The surface our binder covers is mostly helical, a patch of methionine, leucine and isoleucine side chains among charged and polar neighbours. It belongs to a response regulator from Pedobacter, possibly just one domain of it.

Here is the target: MKKSTSNKWSCAVVDDDATMVTVLENYISQISKLKLVGSYTDPKEALNKLGQGQEVDFLFLDIKMEISGLDMARMLRNKINHIIFITAYKQFALEAFQVHCDHYLVKPVDFSKFLSAINDVVKRKRRQEILTAGFESKETY

And here is our starting nanobody: EVQLVESGGGLVQAGGSLRLSCVASGITISSSPLAWYRQPPGNERDWVATIYDDKTIYADSVKGRFTVSRDNAKNTLYLQMNSLEPEDTATYYCWDSNNNIWGQGTLVTVSS

Structure prediction before any mutation:
Amino acid sequence: MKKSTSNKWSCAVVDDDATMVTVLENYISQISKLKLVGSYTDPKEALNKLGQGQEVDFLFLDIKMEISGLDMARMLRNKINHIIFITAYKQFALEAFQVHCDHYLVKPVDFSKFLSAINDVVKRKRRQEILTAGFESKETY
Amino acid sequence: EVQLVESGGGLVQAGGSLRLSCVASGITISSSPLAWYRQPPGNERDWVATIYDDKTIYADSVKGRFTVSRDNAKNTLYLQMNSLEPEDTATYYCWDSNNNIWGQGTLVTVSS
């Protein structure tokens, strides 16, 4: 017996390239488990809305913007459950690791790579949920 | 118990200066990204500035006029506001990202 309907993972997109935002929005629309709650080409607007909004499950985040995606990741760490960098630049992978990103994808990213990155994160989250299922005294966020 | 308490708001003439304080208790602010937001009367809350480690980032509307800083010994975040304009009138809030805690706010009114 299934007690509730499927919950969707909330997600947001930040990339100062409007074409890339459109591509990622289209990919997200093809994934029934995701719900887009914001997309931003202006990182200051993203910081404004994401800093004061509800927690977001996935953030798809470019690095080289007016406010660096690395800095945004640090500022928003506790508002975002999973950060996936999607960027043209390979050289920031070490710094991305230091901000505890869940994945790092180098542009161009087709749907298959995008979906695979999400599936990897979901698989790790499901394993984590199984491991904690016997404990009801968890941190509340 | 984690708390953030803003102070230093008040009435100031356009062109004037004001310094806001946000005193933290129950946390050490040196390890947390901290931000100022403001809510103009009848409007949505808007991001103003963020400080984390040695980096500071500002909204376009305040860049060059506002400076965020912190004093780790006093566990206090500051917002120095210079060249104030009537559109800076708002309730100013500090936010601690790590704990997702907001202060109660301090009102700044800038008269023309």

Residues are numbered sequentially along each chain, without an antibody scheme. Every rise, fall or unchanged result, like every structure, is computed rather than measured.

At the start, the binder's P33 in CDR1 and T50, Y52 and I57 in CDR2 gather around the target's M75. CDR3 reaches the target's N78 and K79, while the framework lies along the stretch from K44 to Q52. This is our first working design, and each round is compared with the best design so far.

Round one changes the binder with K55H, Y58V and S97K, and predicted affinity falls sharply. K55 has a salt bridge to the target's D71 that a mostly neutral histidine would struggle to keep, and lysine at 97 brings charge close to the target's M75. Either could hurt, but the variant has no reliable modelled pose to check.

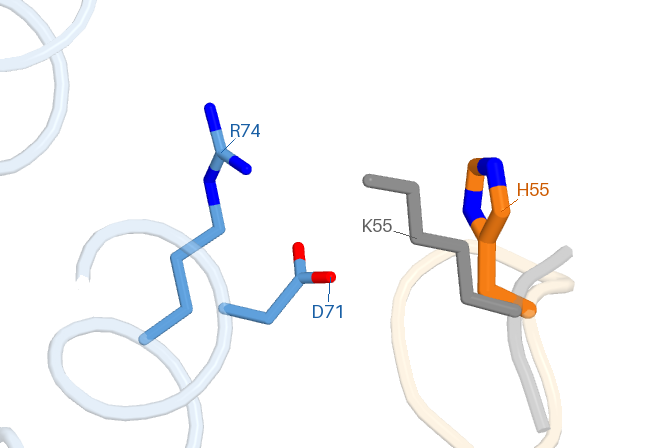
K55H is overlaid on the earlier pose, with the old side chain gray, the new one orange, and target residues D71 and R74 blue. In every panel, a dashed line is a polar contact in that particular model; a bond that most other predictions lack is treated as absent in the text.

In round two we have T50M and Y52Q. Predicted affinity falls. Both original residues touch the target's M75, and Y52 also meets its R74 and hydrogen-bonds to its D71. The new contacts are uncertain, though glutamine probably cannot replace the ring's broad face.

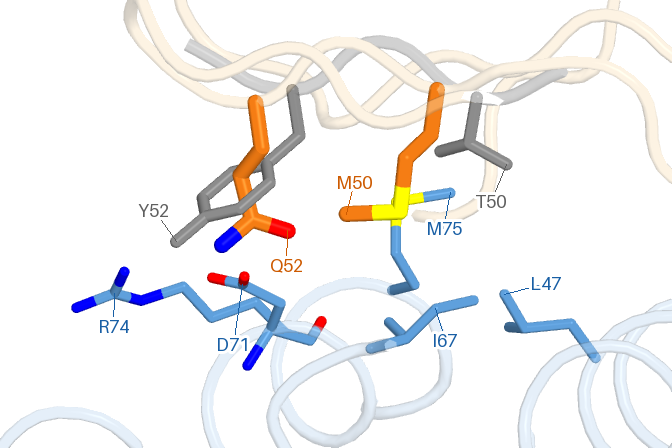
Y52Q and T50M appear with target residues D71, R74 and M75.

With P33R, D54T and N98E in round three, predicted affinity also falls. Compact P33 rests on the target's M75, N98 hydrogen-bonds to its N78, and D54 has no lasting partner. The variant cannot be placed with confidence, but a long, charged arginine may fit poorly where proline sits.

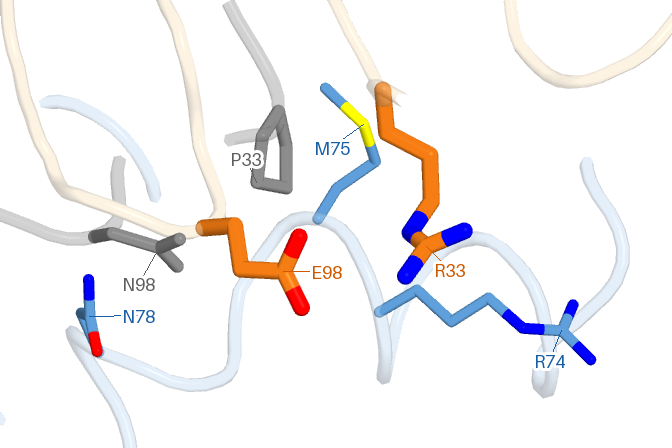
P33R and N98E are shown with target residues R74, M75 and N78.

Round four combines Y52E, I57L and S97D, for a steep fall in predicted affinity. All three original residues contact the target's M75. Without a dependable pose, we can only suspect that two new acids suit this greasy spot badly, especially with the target's D71 near position 52.

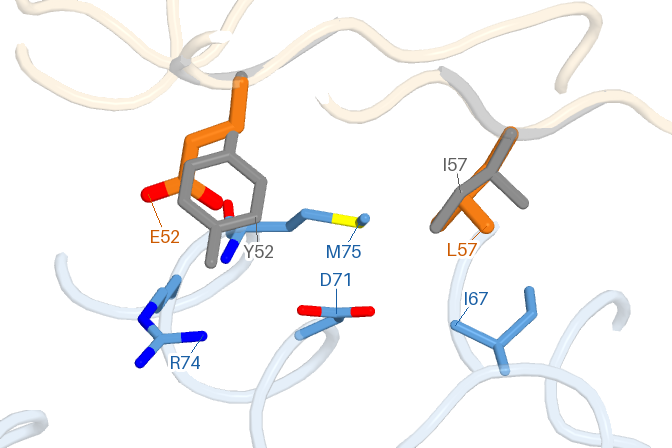
I57L and Y52E are overlaid on the earlier pose beside target residues I67, D71 and M75.

Round five brings Y58M, S97Y and N98D, and predicted affinity rises. Where serine offers a hydrogen bond to the target's M75 backbone, tyrosine spreads across L47, G51, M75 and L76. Covering that nonpolar surface is a plausible cause, though no change is tested alone. Position 58 still grazes the target's K44, and D98 keeps the bonds to its N78. The binder's Y37 and D46 also gain hydrogen bonds to the target's N48. All three changes enter the working design.

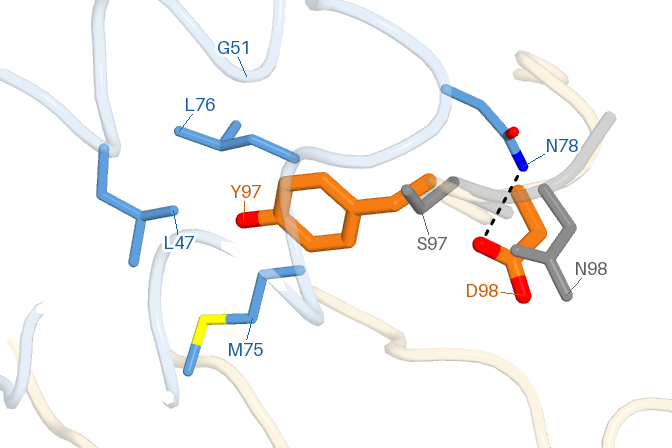
S97Y and N98D appear with target residues L47, G51, M75, L76 and N78.

Next, in round six, come I57L, Y97H and N100T. Predicted affinity falls a long way, and the binding geometry is unclear. Smaller, more polar histidine may cover less of the patch under Y97, while the other changes could disturb I57's packing and N100's hydrogen bond to the target's K79.

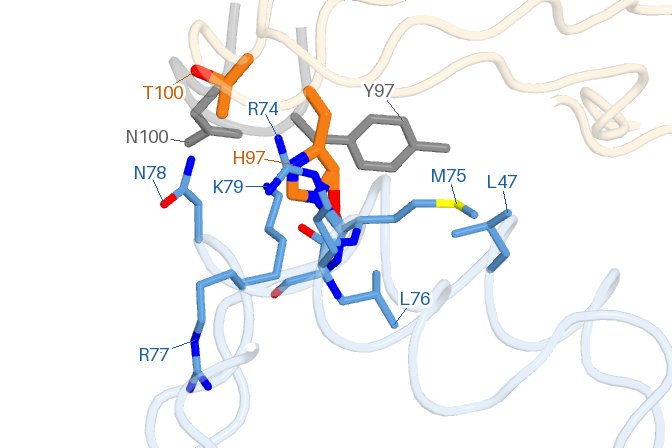
Y97H and N100T are drawn with target residues including L47, M75, L76 and K79.

Round seven pairs Y52H with Y97F, and predicted affinity falls. H52 still touches the target's R74 and hydrogen-bonds to its D71. F97 keeps the target's L47 and M75 but loses G51 and L76, and hydrogen bonds from the binder's Y37 and D46 disappear. Perhaps the hydroxyl of Y97 helps seat the wider interface.

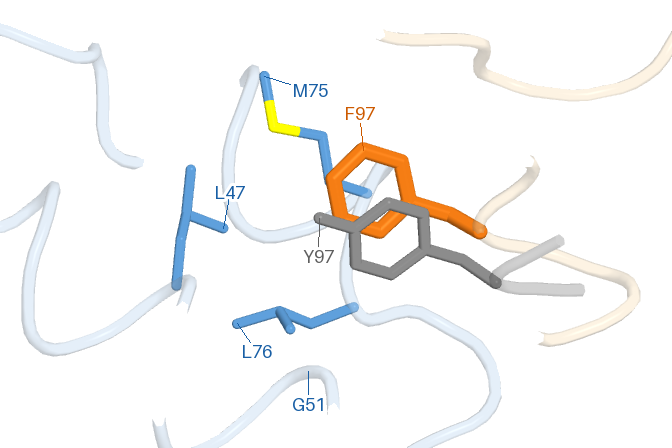
Y97F is shown among target residues L47, G51, M75 and L76.

After P33Q, D53Y and D98N in round eight, predicted affinity falls heavily. In the working design, these positions respectively touch the target's M75, graze R74 and bond to N78. No trustworthy pose emerges, so crowding at 33 and lost charge at 98 remain guesses.

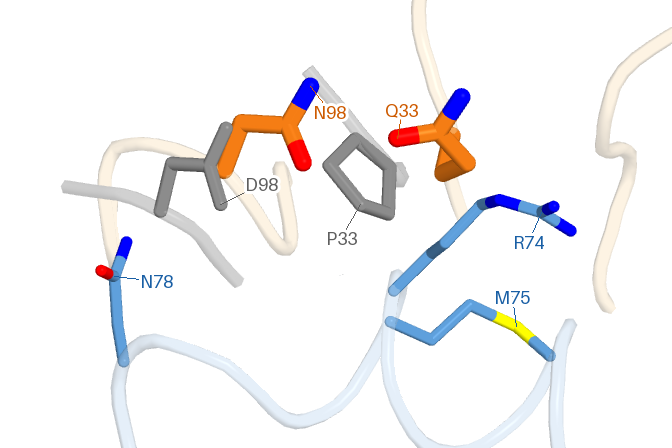
D98N and P33Q appear beside target residues R74, M75 and N78.

Round nine introduces I57F and N100D. Predicted affinity rises sharply. Phenylalanine meets the same target residues as isoleucine, I67 and M75, but presumably covers them more fully. Aspartate turns a hydrogen bond with the target's K79 into a salt bridge. Meanwhile, the binder's D98 gains a salt bridge to R74 and its M58 a backbone hydrogen bond to K44, although its T50 leaves M75. We carry both changes forward, and they share the credit.

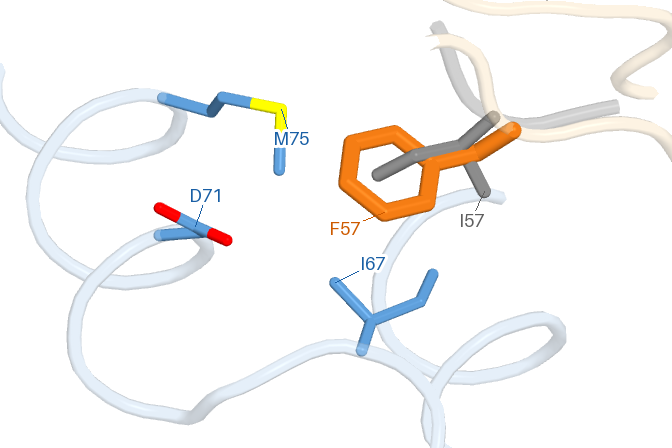
I57F is shown with target residues I67, D71 and M75.

In round ten, F57L and D98E produce a large fall in predicted affinity. Leucine holds the target's I67 but loses M75. Glutamate keeps the backbone bond to the target's N78, yet loses the salt bridges to R74 and R77. The charge is the same, so side-chain length seems to matter.

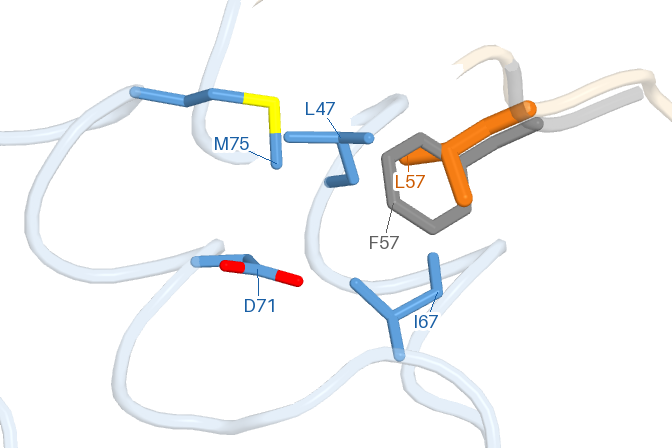
F57L appears with target residues L47, I67, D71 and M75.

Round eleven tries Y52R, K55Y and F57Y, and predicted affinity falls steeply. K55Y removes the charge that pairs with the target's D71, and arginine at 52 may be repelled by the target's R74. These are inferences from the old contacts, since the new arrangement is unresolved.

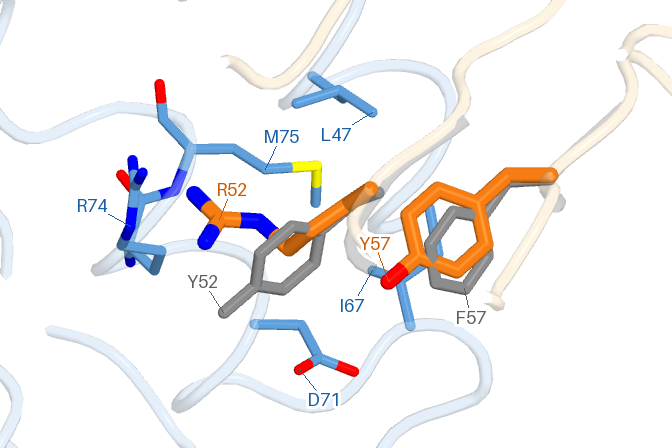
Y52R and F57Y are overlaid on the earlier pose near target residues I67, D71, R74 and M75.

For round twelve, the changes are F57L and N99Q. Again predicted affinity falls sharply. Position 99 only brushes the target's N78 before and after, whereas leucine once more loses the target's M75. The repetition strengthens the case that phenylalanine's reach matters.

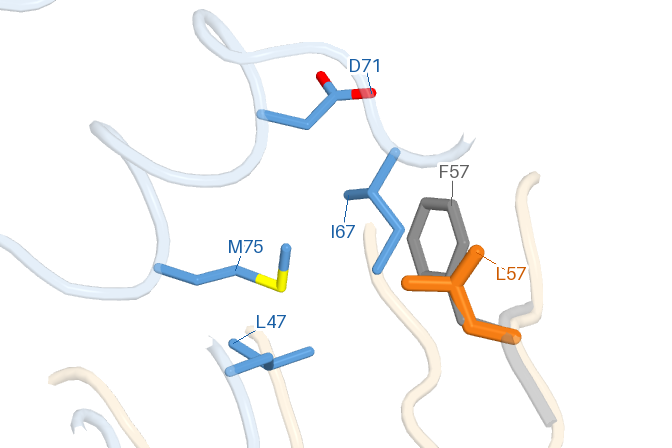
F57L is drawn beside target residues L47, I67, D71 and M75.

With P33S, Y52F and F57Y in round thirteen, predicted affinity falls. F52 preserves the old packing, but S33 loses the target's R74 and scarcely reaches M75. Y57 trades its contact with the target's M75 for a hydrogen bond to D71, which may be a poor exchange.

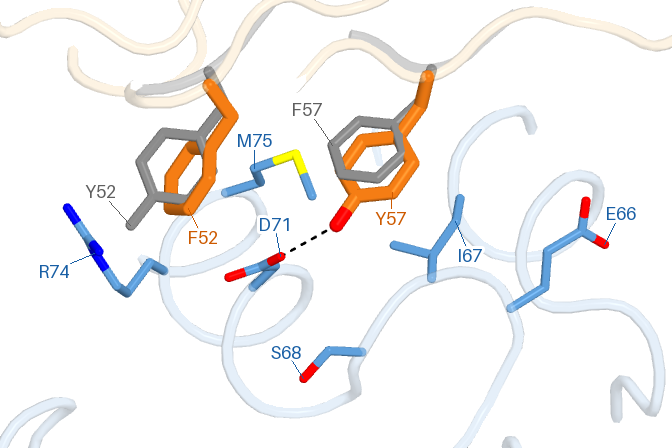
F57Y and Y52F appear with target residues including I67, D71, R74 and M75.

Round fourteen makes P33Q and F57S, and the fall in predicted affinity is large. Both replace nonpolar residues that lie against the target's M75. There is no convincing pose, but serine is probably too small to span the target's I67 and M75.

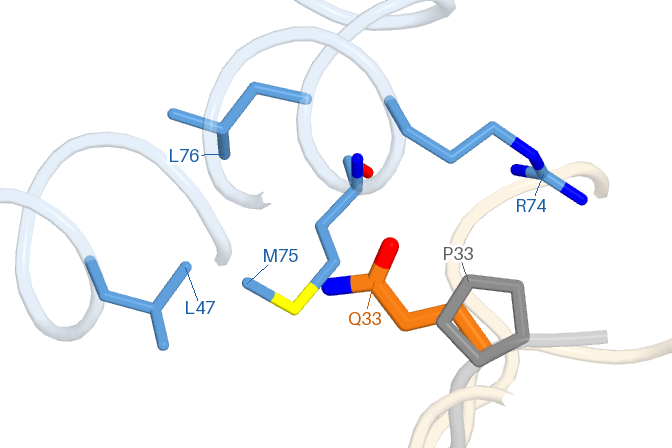
P33Q is overlaid on the earlier pose with target residues L47, R74, M75 and L76.

Round fifteen brings S31G, S32R and N99S. Predicted affinity rises. G31 gives up a faint contact with the target's R74, position 32 has no steady partner either way, and S99 still only brushes the target's N78. The binder's D60 is no longer close to the target's like-charged E66, but the contacts do not really explain the gain. The working design takes all three changes.

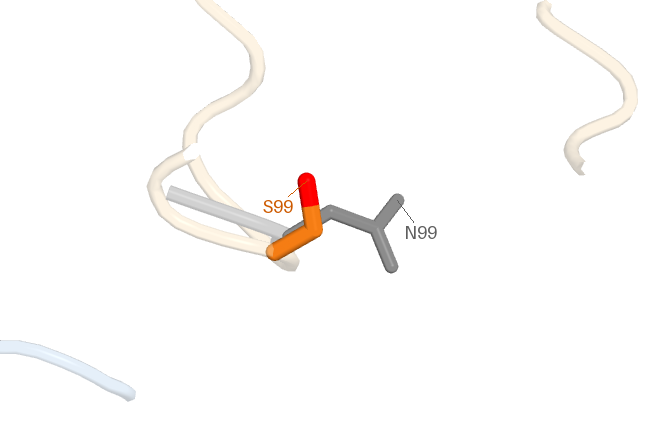
N99S is shown with no target residue near enough to draw.

In round sixteen we have P33G, Y52V and Y97L, and predicted affinity falls steeply. Each residue gets smaller. G33 loses the target's M75, V52 loses its D71, and L97 keeps M75 but no longer reaches L47 or L76. Together they probably leave too much surface uncovered.

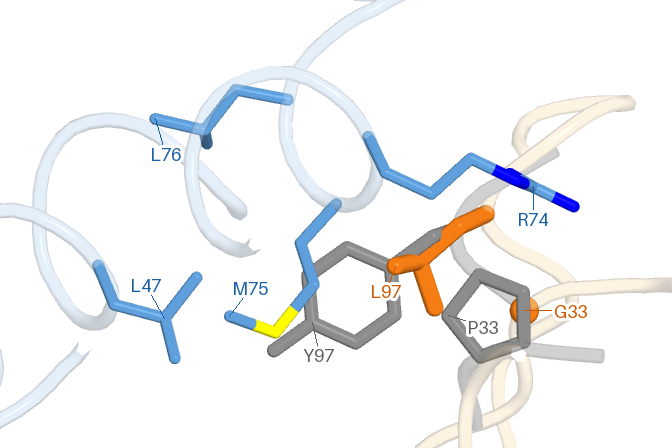
Y97L and P33G appear with target residues L47, R74, M75 and L76.

The best design is therefore the one from round fifteen, carrying S31G, S32R, I57F, Y58M, S97Y, N98D, N99S and N100D. Its modelled interface is confident, and its predicted affinity is far above where we begin.

Here is its sequence: EVQLVESGGGLVQAGGSLRLSCVASGITISGRPLAWYRQPPGNERDWVATIYDDKTFMADSVKGRFTVSRDNAKNTLYLQMNSLEPEDTATYYCWDYDSDIWGQGTLVTVSS

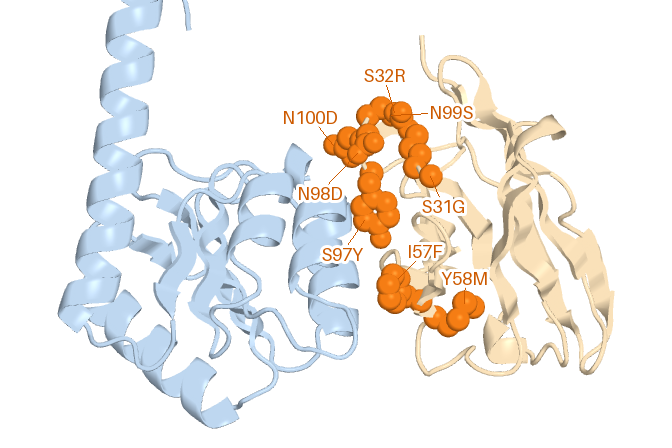
The whole final complex shows the target in pale blue, the binder in pale orange, and side chains that differ from the start as orange spheres.

So what does this target want? Remembering that the changes always come in groups, we can say that the predictions favor surrounding its M75 with rings. On the binder, that means compact proline at 33, a large aromatic at 52, phenylalanine at 57 reaching to the target's I67, and tyrosine at 97 reaching to its L47 and L76.

Around that centre they favor complementary charges: the binder's K55 against the target's D71, D98 against R74 and R77, and D100 against K79. The binder's framework aromatics Y37, W47 and W102, never varied here, cover the stretch from K44 to Q52. The predictions argue against shrinking the central rings, swapping them for charged or more polar residues, or lengthening the acid at 98. Even a conservative substitution looks risky if it lets go of the target's M75.